Target, a DUF1922 domain-containing protein from Methanomicrobiaceae: MYLILKCPGCSTFTYVDKYSPQRLCPQCGEIIDVAGATIYLEVSDYRLAESIIAELKKYLTAQKRKDLTEEEREQIRKEYAEWMKQTLLNPEKSNDSKKMTKIIES

Starting binder, a nanobody: QVQLVESGGGLVQPGGSLRLSCAASGFIVDFMTMTWVRQAPGKGPEWIAVIDPMGNTQRTDSTKGRFTISRDNAKNTLYLQMTSLKPEDTALYYCAKGRRKGGSLEYRGPGTQVTVSS

Structure prediction before any mutation:
């Protein structure tokens, strides 16, 4: 399990192994105190963590922003949690387009 | 405040193409499940295409692969590329935030009209 976070020391986006005793920031070399860090997301694959960090940086740069709001972080956590739940429970059923729910809401 | 604003609709001849846009604010499109829907006069809404946060897409069979959903993270915008348009594709097209299974779509824009006629 990997935690996507912003280093408290230098503000770089990075990920750390949730269970590793050594959590060093690759940019500034400080030990990351996970309890004091803003956790953006928890993922099971480090390659997914790298992809998410790349997309966050791309979005923030394009919007000329330095960080997300707490509301934006919660929206991402909620969406990913729902995606992971659907994938774990029904990994092969998500490919059938005929099972898509029609939209009734206006 | 979450807002979705569609554009790119209009009058087009049969066989033509259009690219619809859905500009989003208040959330990040690239990290959400997003859906395109259409509603023709006198009919119920019909989902067209969905994209999930991982970039996986699904399309309704009724459009026979002519419509493709995509997004641009830098512009926070969702797209629907429509090709080989037919008169039966005439409808109000709108985007919505929400997931395919187990839920209703949370937000929608006001839509953009597509009219396919000679």
């Amino acid at each position: 399990m990997y935690l996507i976070l912003k280093c408290p020391g230098c503000s770089t986006f990075t990920y750390v192994d949730k269970y590793s005793p050594q959590r060093l920031c690759p940019q500034c070399g400080e030990i990351i105190d996970v309890a004091g860090a803003t956790i953006y997301l928890e993922v099971s694959d480090y390659r997914l963590a790298e992809s998410i960090i790349a997309e966050l940086k791309k979005y923030l740069t394009a919007q000329k922003r330095k960080d997300l709001t707490e509301e934006e972080r919660e929206q991402i956590r909620k969406e990913y949690a729902e995606w992971m739940k659907q994938t774990l429970l029904n990994p092969e059923k998500s490919n059938d387009s005929k099972k898509m729910t029609k939209i009734i809401e206006s | 405040q979450v807002q979705l604003v569609e554009s790119g609709g209009g009058l087009v001849q049969p066989g033509g193409s259009l690219r619809l846009s859905c500009a989003a604010s208040g959330f990040i499109v690239d990290f959400m499940t997003m859906t395109w829907v259409r509603q023709a006069p006198g009919k119920g809404p019909e989902w067209i295409a969905v994209i999930d946060p991982m970039g996986n897409t699904q399309r309704t069979d009724s459009t026979k692969g002519r419509f493709t959903i995509s997004r641009d993270n830098a512009k926070n915008t969702l797209y629907l590329q429509m090709t080989s348009l037919k008169p039966e594709d005439t409808a109000l097209y709108y985007c919505a935030k929400g997931r395919r299974k187990g839920g209703s779509l949370e937000y929608r824009g006001p839509g953009t009209q597509v009219t396919v006629s000679s």

The site is largely helical. In the binder's first recognition loop, CDR1, Phe31 lies against target Ile52, Glu55, Leu56 and Ile76, while Thr33 hydrogen-bonds to target Glu79. CDR2 meets target Leu48 and Trp83, CDR3 reaches target Glu79 and the stretch around Ile103, and the framework adds further contacts. Numbering runs sequentially along each chain and follows no antibody scheme.

All structures and binding effects described here are computed, not measured. Each trial mutates the baseline, the best binder so far, and its mutations carry forward only if the variant improves on it.

Trial 1. Gln58 in CDR2 has no lasting contact with the target. How would you rate tyrosine in place of Gln58 as a modification to binding?

Result: Harmful, the prediction suggests. The variant has no reliable placement on the target, and the contacts do not explain why.

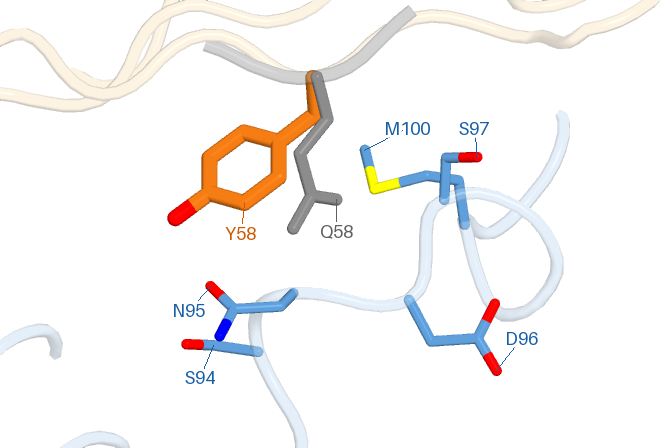
Tyrosine in place of Gln58, overlaid on the baseline pose near target Asp96, Ser97 and Met100, with the old side chain gray, the new one orange and target residues blue. Throughout, dashed lines are the polar contacts of just the one model drawn; the text goes by what most predictions agree on, which may be fewer bonds.

Trial 2. Ile28 in CDR1 rests against target Tyr59 and Leu68. How is binding affected by threonine in its place?

Result: Hardly at all, by prediction, so Ile28 stays. The smaller, more polar threonine keeps no steady contact and the binder sits differently, suggesting that isoleucine's contacts are dispensable.

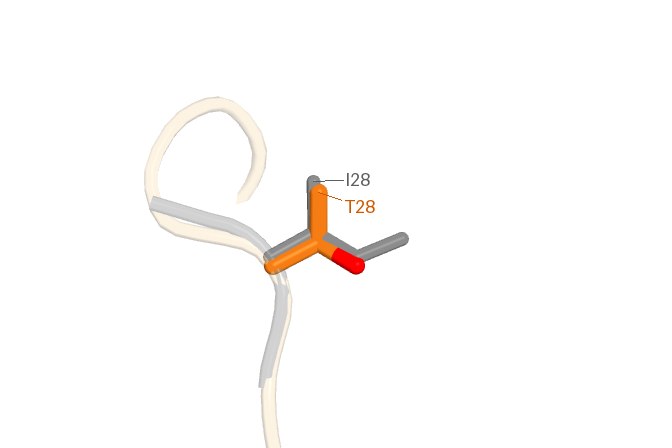
Threonine in place of Ile28, with the old binder overlaid on the new pose.

Trial 3. Binder Ile28 touches target Tyr59 and Leu68, binder Arg59 has no regular partner, and binder Leu105 meets target Ile103. What happens to affinity with threonine in place of Ile28, asparagine in place of Arg59 and valine in place of Leu105?

Result: Predicted affinity falls, and no convincing pose emerges. Threonine alone is tolerated, which points to the other mutations or to the combination.

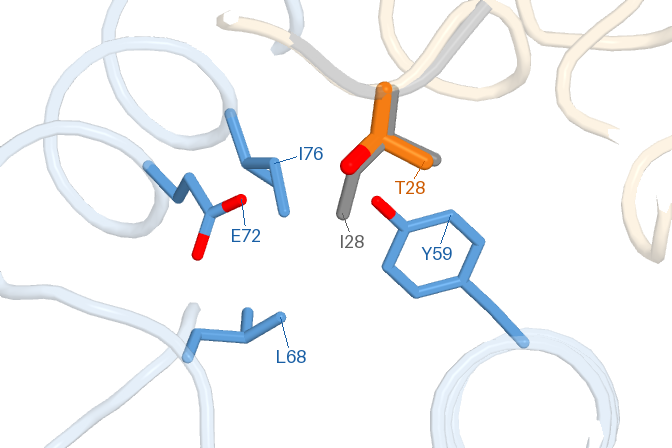
Threonine in place of Ile28, overlaid on the baseline pose near target Tyr59 and Leu68.

Trial 4. This variant has alanine in place of Met32, asparagine in place of Arg100 and tryptophan in place of Ser104. The methionine contacts target Gln75, Ile76 and Glu79, the arginine hydrogen-bonds with target Asp96 and Thr101, and the serine has no stable contact. Better, worse or tie?

Result: Worse, as modelled, with no dependable pose. Lost packing and hydrogen bonding may both contribute.

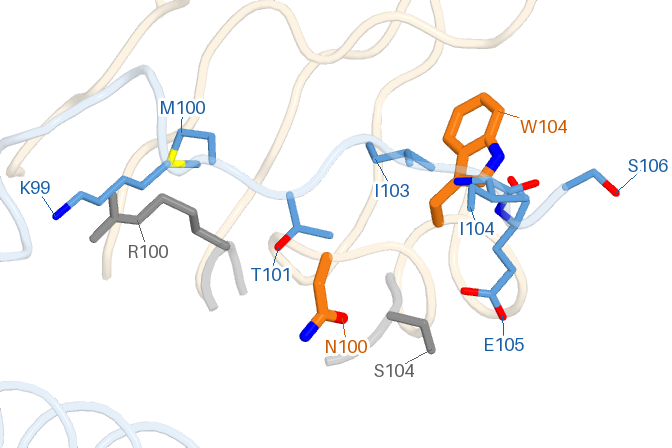
Asparagine in place of Arg100 and tryptophan in place of Ser104, overlaid on the baseline pose near target Thr101 and Ile104.

Trial 5. Thr33 in CDR1 hydrogen-bonds to target Glu79 through both backbone and side chain. Is glutamate in place of Thr33 worth pursuing?

Result: No, it is predicted to bind worse, and its placement is uncertain. Replacing a hydroxyl donor with a negative charge probably repels target Glu79.

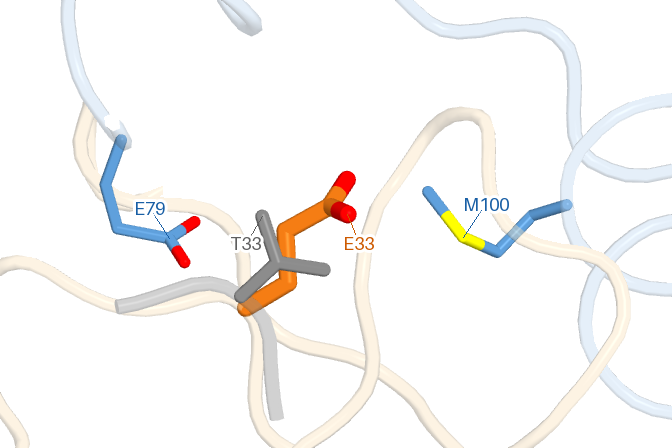
Glutamate in place of Thr33, with target Glu79 and Met100.

Trial 6. Glu106 in CDR3 makes no consistent target contact. How would you rate isoleucine in its place?

Result: Most likely harmful to modelled binding. No trustworthy pose is found, and no lost contact accounts for that.

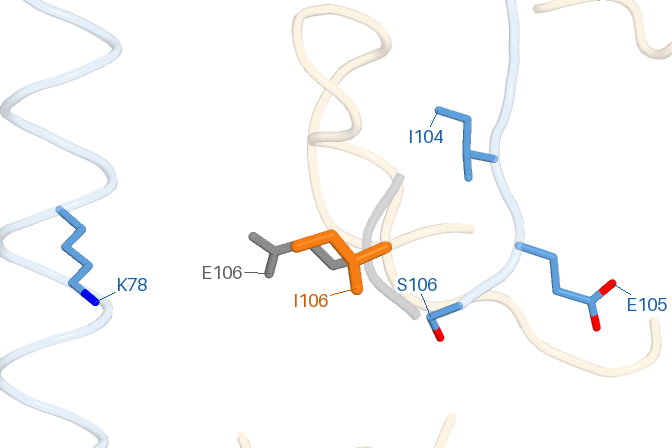
Isoleucine in place of binder Glu106, with target Lys78, Ile104 and Glu105.

Trial 7. The binder receives glutamate in place of Asp30, valine in place of Phe31 and glycine in place of Ser104. The aspartate sits near the like-charged target Glu55, the phenylalanine covers target Ile52, Glu55, Leu56 and Ile76, and the serine lacks a steady partner. How is binding affected?

Result: Negatively, in the prediction, with no settled pose. Valine may be too small for the hydrophobic patch, while glutamate retains the unfavorable charge.

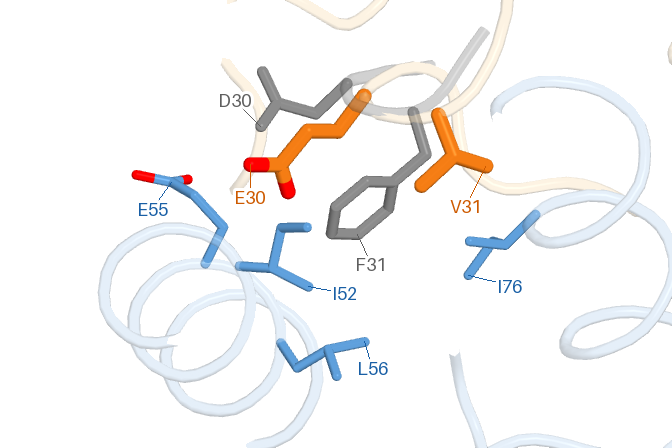
Valine in place of Phe31 and glutamate in place of Asp30, overlaid on the baseline pose near target Ile52, Glu55 and Leu56.

Trial 8. Here leucine goes in place of Ile28, lysine in place of Arg99 and isoleucine in place of Arg100. Respectively, the old residues touch target Tyr59 and Leu68, form a salt bridge with target Glu79, and hydrogen-bond with target Asp96 and Thr101. What happens to affinity?

Result: Computed affinity falls, and the pose is unresolved. Replacing both arginines may disrupt CDR3's polar contacts, though no mutation is isolated.

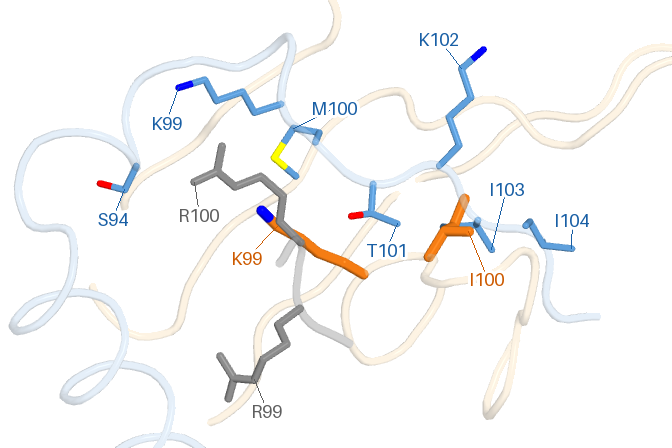
Lysine in place of Arg99 and isoleucine in place of Arg100, overlaid on the baseline pose near target Met100, Thr101 and Ile103.

Trial 9. Consider leucine in place of Ile28, aspartate in place of Lys101 and tyrosine in place of Glu106. The isoleucine meets target Tyr59 and Leu68, the lysine grazes target Gln86 and Thr101, and the glutamate has no lasting contact. Better, worse or tie?

Result: Worse, by prediction, without a reliable pose. Both replacements of binder Glu106 accompany a decline, hinting at an indirect role, but the other mutations could also matter here.

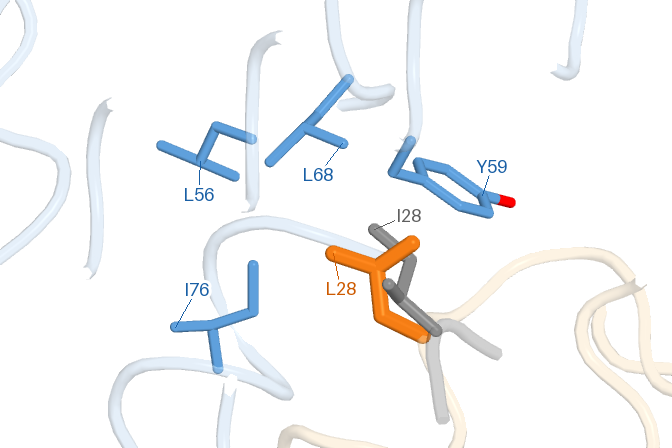
Leucine in place of Ile28, with target Leu56, Tyr59 and Leu68.

Trial 10. The mutations are tryptophan in place of Ile28, asparagine in place of Asp30 and isoleucine in place of Pro53. The old isoleucine contacts target Tyr59 and Leu68, the aspartate lies near target Glu55, and the CDR2 proline rests on target Glu79. Is this variant worth pursuing?

Result: Yes, it is predicted to bind far better, and it becomes the baseline. In a shifted pose, Trp28 lies against target Glu55, Leu56 and Tyr59, Asn30 brushes target Glu55, and Ile53 spans target Glu79, Tyr80 and Trp83. Binder Phe31 leaves target Glu55 and Leu56 and gains Leu41, while binder Met32 loses target Ile76. Broader hydrophobic packing and less charge repulsion are plausible reasons, but the credit belongs to the set.

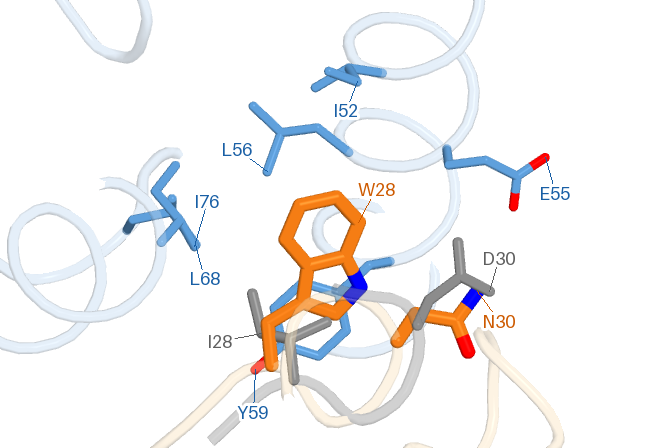
Tryptophan in place of Ile28 and asparagine in place of Asp30, with target Glu55, Leu56 and Tyr59.

Trial 11. Take methionine in place of Phe27, lysine in place of Trp28 and histidine in place of Asn56. The phenylalanine skims target Tyr59, Glu72 and Gln75, the tryptophan covers target Glu55, Leu56 and Tyr59, and the asparagine has no regular partner. How would you rate the change?

Result: Very harmful to predicted binding, with no credible pose. Lysine probably cannot replace tryptophan's broad packing surface, although the other mutations may share the blame.

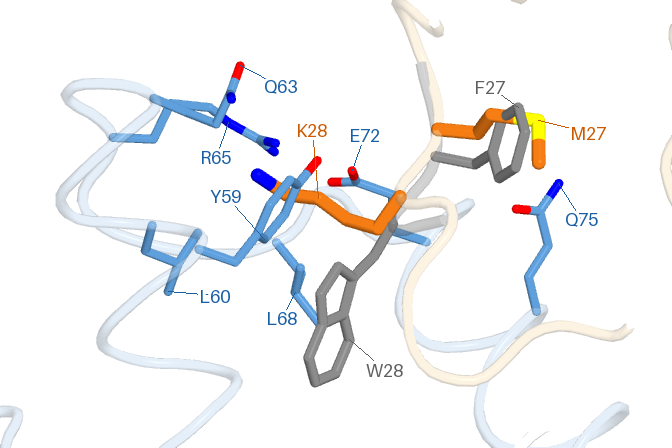
Lysine in place of Trp28 and methionine in place of Phe27, overlaid on the baseline pose near target Tyr59, Leu68 and Glu72.

Trial 12. Binder Arg100 now only brushes target Ser106. How is binding affected by asparagine in place of Arg100?

Result: It is predicted to stay about the same, so the baseline stands. Asn100 makes no steady contact, and binder Arg99 loses its salt bridge to target Glu79 and its packing against Glu82. That particular bridge therefore seems dispensable.

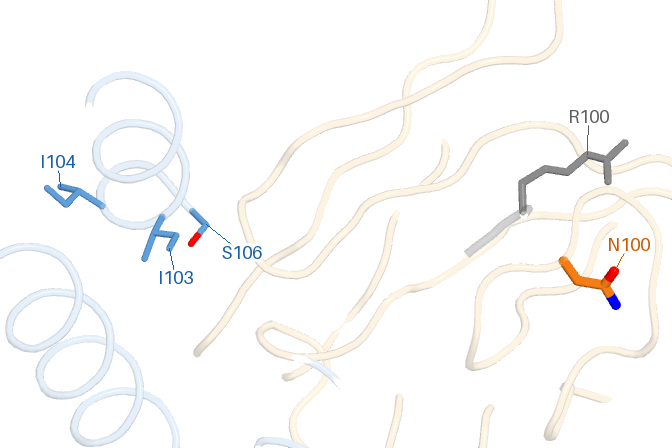
Asparagine in place of Arg100, with target Ile103, Ile104 and Ser106.

Trial 13. This variant carries asparagine in place of Thr33, tryptophan in place of Ile53 and tyrosine in place of Gln58. The threonine hydrogen-bonds to target Glu79, the isoleucine contacts target Glu79, Tyr80 and Trp83, and the glutamine grazes target Ile103 and Ile104. What happens to affinity?

Result: Expected affinity falls sharply, and no clear pose remains. Altered hydrogen bonding or crowding by tryptophan could contribute, and Tyr58 is already unfavorable in the starting binder.

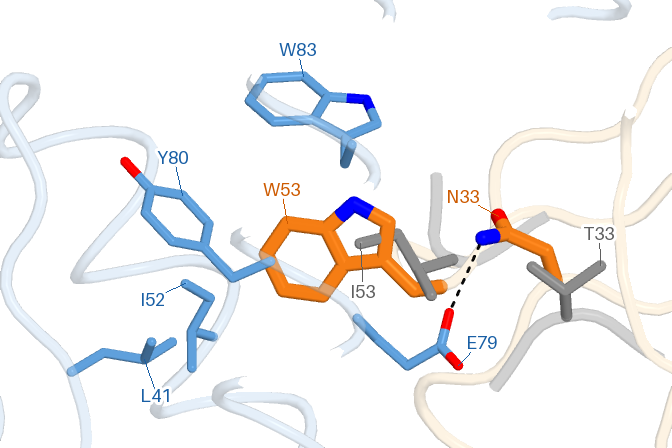
Tryptophan in place of Ile53 and asparagine in place of Thr33, with target Glu79, Tyr80 and Trp83.

Trial 14. Now glutamine goes in place of Phe31, histidine in place of Gln58 and asparagine in place of Arg99. The phenylalanine sits among target Leu41, Ile52, Ile76 and Tyr80, the old glutamine skims target Ile103 and Ile104, and the arginine bridges to target Glu79 and touches Glu82. Better, worse or tie?

Result: Far worse, as computed, with no dependable placement. Likely liabilities are a polar amide in a hydrophobic patch and the loss of positive charge beside the target's glutamates.

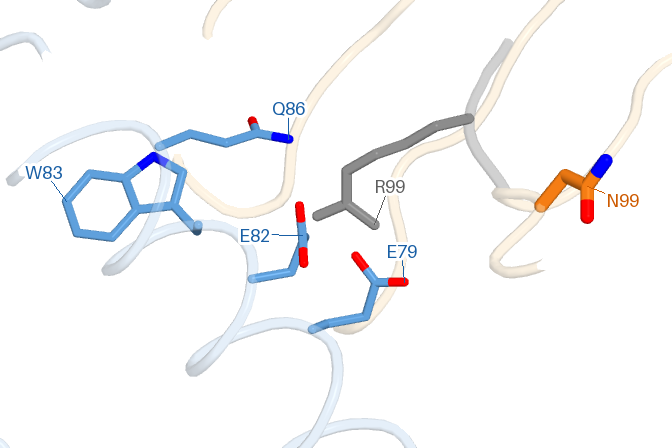
Asparagine in place of Arg99, overlaid on the baseline pose near target Glu79 and Glu82.

Trial 15. The binder takes valine in place of Phe31, histidine in place of Thr33 and serine in place of Arg100. The phenylalanine contacts target Leu41, Ile52, Ile76 and Tyr80, the threonine hydrogen-bonds to target Glu79, and the arginine lightly touches target Ser106. Is this worth pursuing?

Result: No, modelled binding is far worse and the pose uncertain. Since binder position 100 tolerates asparagine, suspicion falls on lost packing and hydrogen bonding in CDR1.

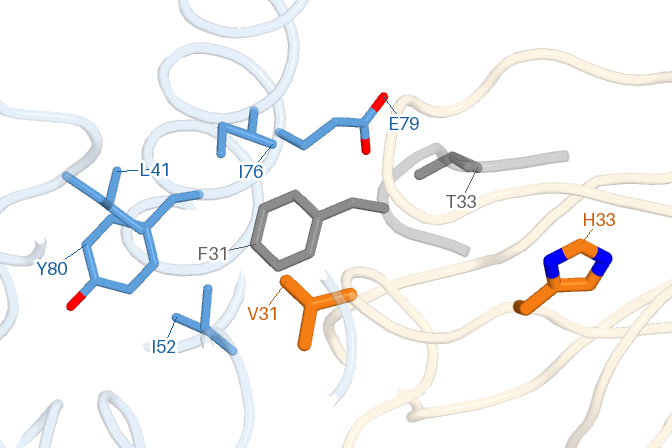
Valine in place of Phe31 and histidine in place of Thr33, with target Ile52, Ile76, Glu79 and Tyr80.

Trial 16. Arg99 in CDR3 forms a salt bridge with target Glu79 and leans on Glu82. How would you rate asparagine in place of Arg99 alone?

Result: Harmful, according to the prediction. The pose shifts, and Asn99 holds no steady contact. Because trial 12 loses the same contacts without penalty, arginine's general charge or reach may matter more than one pairing.

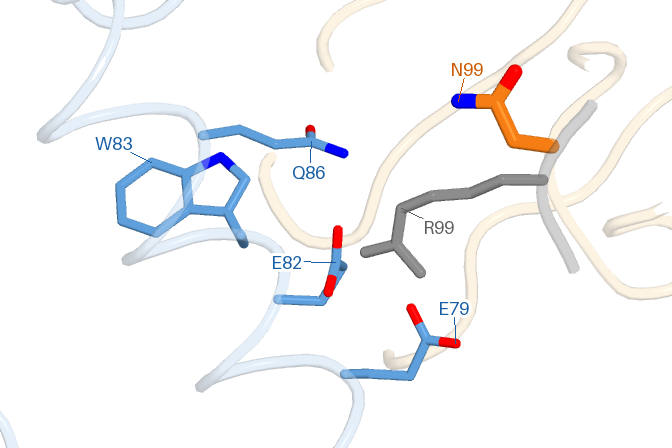
Asparagine in place of Arg99, with target Glu79, Glu82 and Trp83.

Trial 17. Consider isoleucine in place of Trp28, asparagine in place of Arg100 and arginine in place of Lys101. The tryptophan lies against target Glu55, Leu56 and Tyr59, while both CDR3 residues graze target Ser106. How is binding affected?

Result: Very negatively, as modelled. The pose shifts, Ile28 returns to target Tyr59 and Leu68, and neither new CDR3 residue keeps a partner. Binder Phe31 trades target Leu41 and Tyr80 for Glu55 and Leu56, and binder Asn30 gains a hydrogen bond to target Glu55. This partial return to the starting contacts suggests that Trp28 helps position CDR1, though Arg101 is not tested separately.

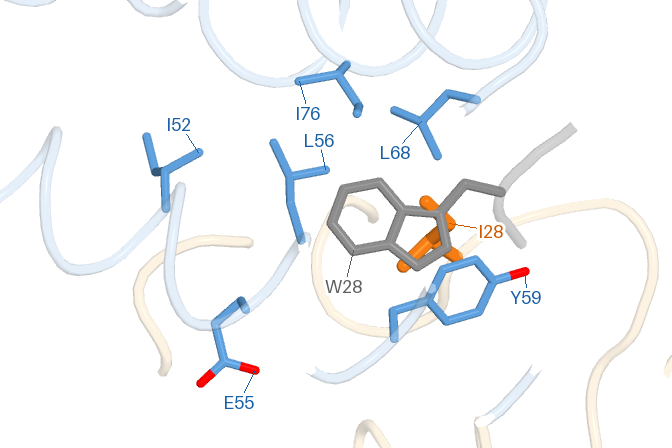
Isoleucine in place of Trp28, with target Glu55, Leu56, Tyr59 and Leu68.

Trial 18. Ser104 in CDR3 has no lasting target contact. What happens to affinity with tryptophan in its place?

Result: Predicted affinity rises, and this variant becomes the baseline. Trp104 has no steady target contact either, but binder Trp47 and Arg100 both gain packing against target Ile104. The benefit appears indirect, perhaps through the shape of CDR3.

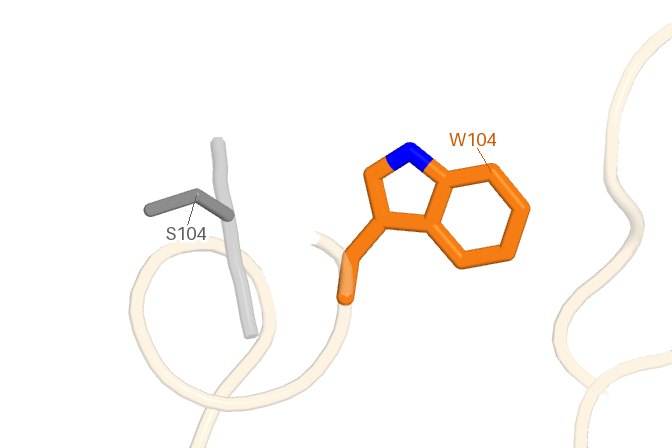
Tryptophan in place of Ser104, with the old binder overlaid on the new pose.

Trial 19. The mutations are lysine in place of Thr33, methionine in place of Asp52 and tyrosine in place of Met54. The threonine hydrogen-bonds to target Glu79, the aspartate brushes target Trp83, and the old methionine contacts target Leu48, Tyr80 and Trp83. Better, worse or tie?

Result: Far worse, by prediction, with no convincing pose. Lysine complements target Glu79 in charge but may be too long, and the CDR2 mutations may crowd target Trp83.

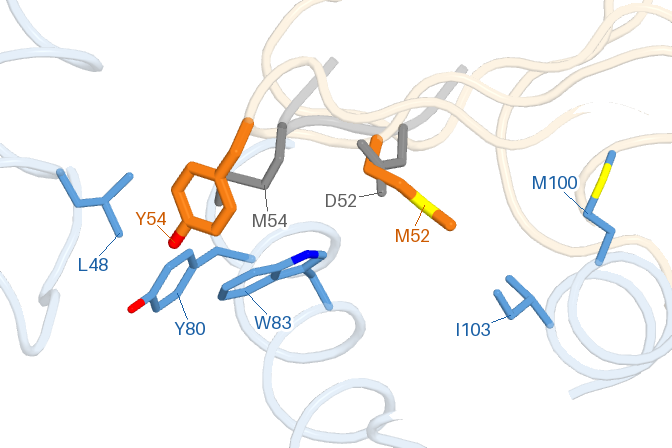
Tyrosine in place of Met54 and methionine in place of Asp52, with target Leu48, Tyr80 and Trp83.

The best design comes from trial 18 and is predicted to bind far better than the start. It has tryptophan in place of Ile28, asparagine in place of Asp30, isoleucine in place of Pro53 and tryptophan in place of Ser104.

Final binder: QVQLVESGGGLVQPGGSLRLSCAASGFWVNFMTMTWVRQAPGKGPEWIAVIDIMGNTQRTDSTKGRFTISRDNAKNTLYLQMTSLKPEDTALYYCAKGRRKGGWLEYRGPGTQVTVSS

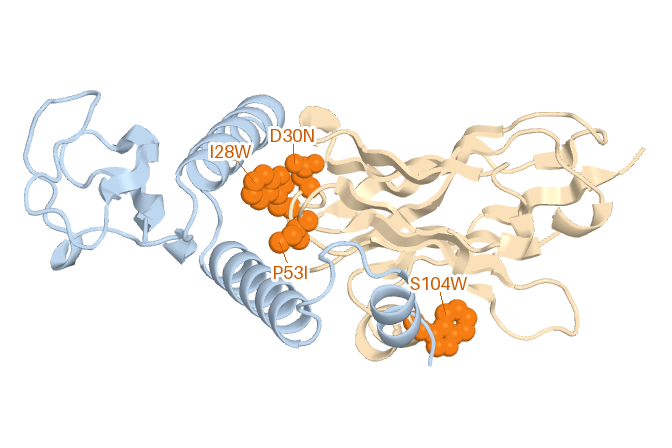
The whole final complex, with the target pale blue, the binder pale orange and side chains that differ from the start as orange spheres.

The predictions favor broad hydrophobic coverage of this target's helices. In CDR1, that means aromatic side chains: Trp28 against target Leu56 and Tyr59, and Phe31 among target Leu41, Ile52, Ile76 and Tyr80. In CDR2, the nonpolar Ile53 and Met54 cover target Tyr80 and Trp83. Bulky Trp104 in CDR3 seems to help indirectly, bringing binder Trp47 and Arg100 against target Ile104.

Around the target's acidic residues, the predictions favor a small hydrogen-bonding Thr33 at target Glu79, with binder Met32 packed alongside, and a long, positive Arg99, whose final salt bridge is to target Glu82. Neutral Asn30 may suit the neighborhood of target Glu55. Framework Asn73 and Ala74 add hydrogen bonds to target Glu55 and Gln63, respectively.

Single mutations argue against glutamate at binder position 33 and asparagine at 99, and, for unexplained reasons, tyrosine at 58 and isoleucine at 106. Combined mutations suggest, less directly, avoiding smaller or polar replacements for Trp28 and Phe31, and bulky aromatics in place of Ile53 or Met54.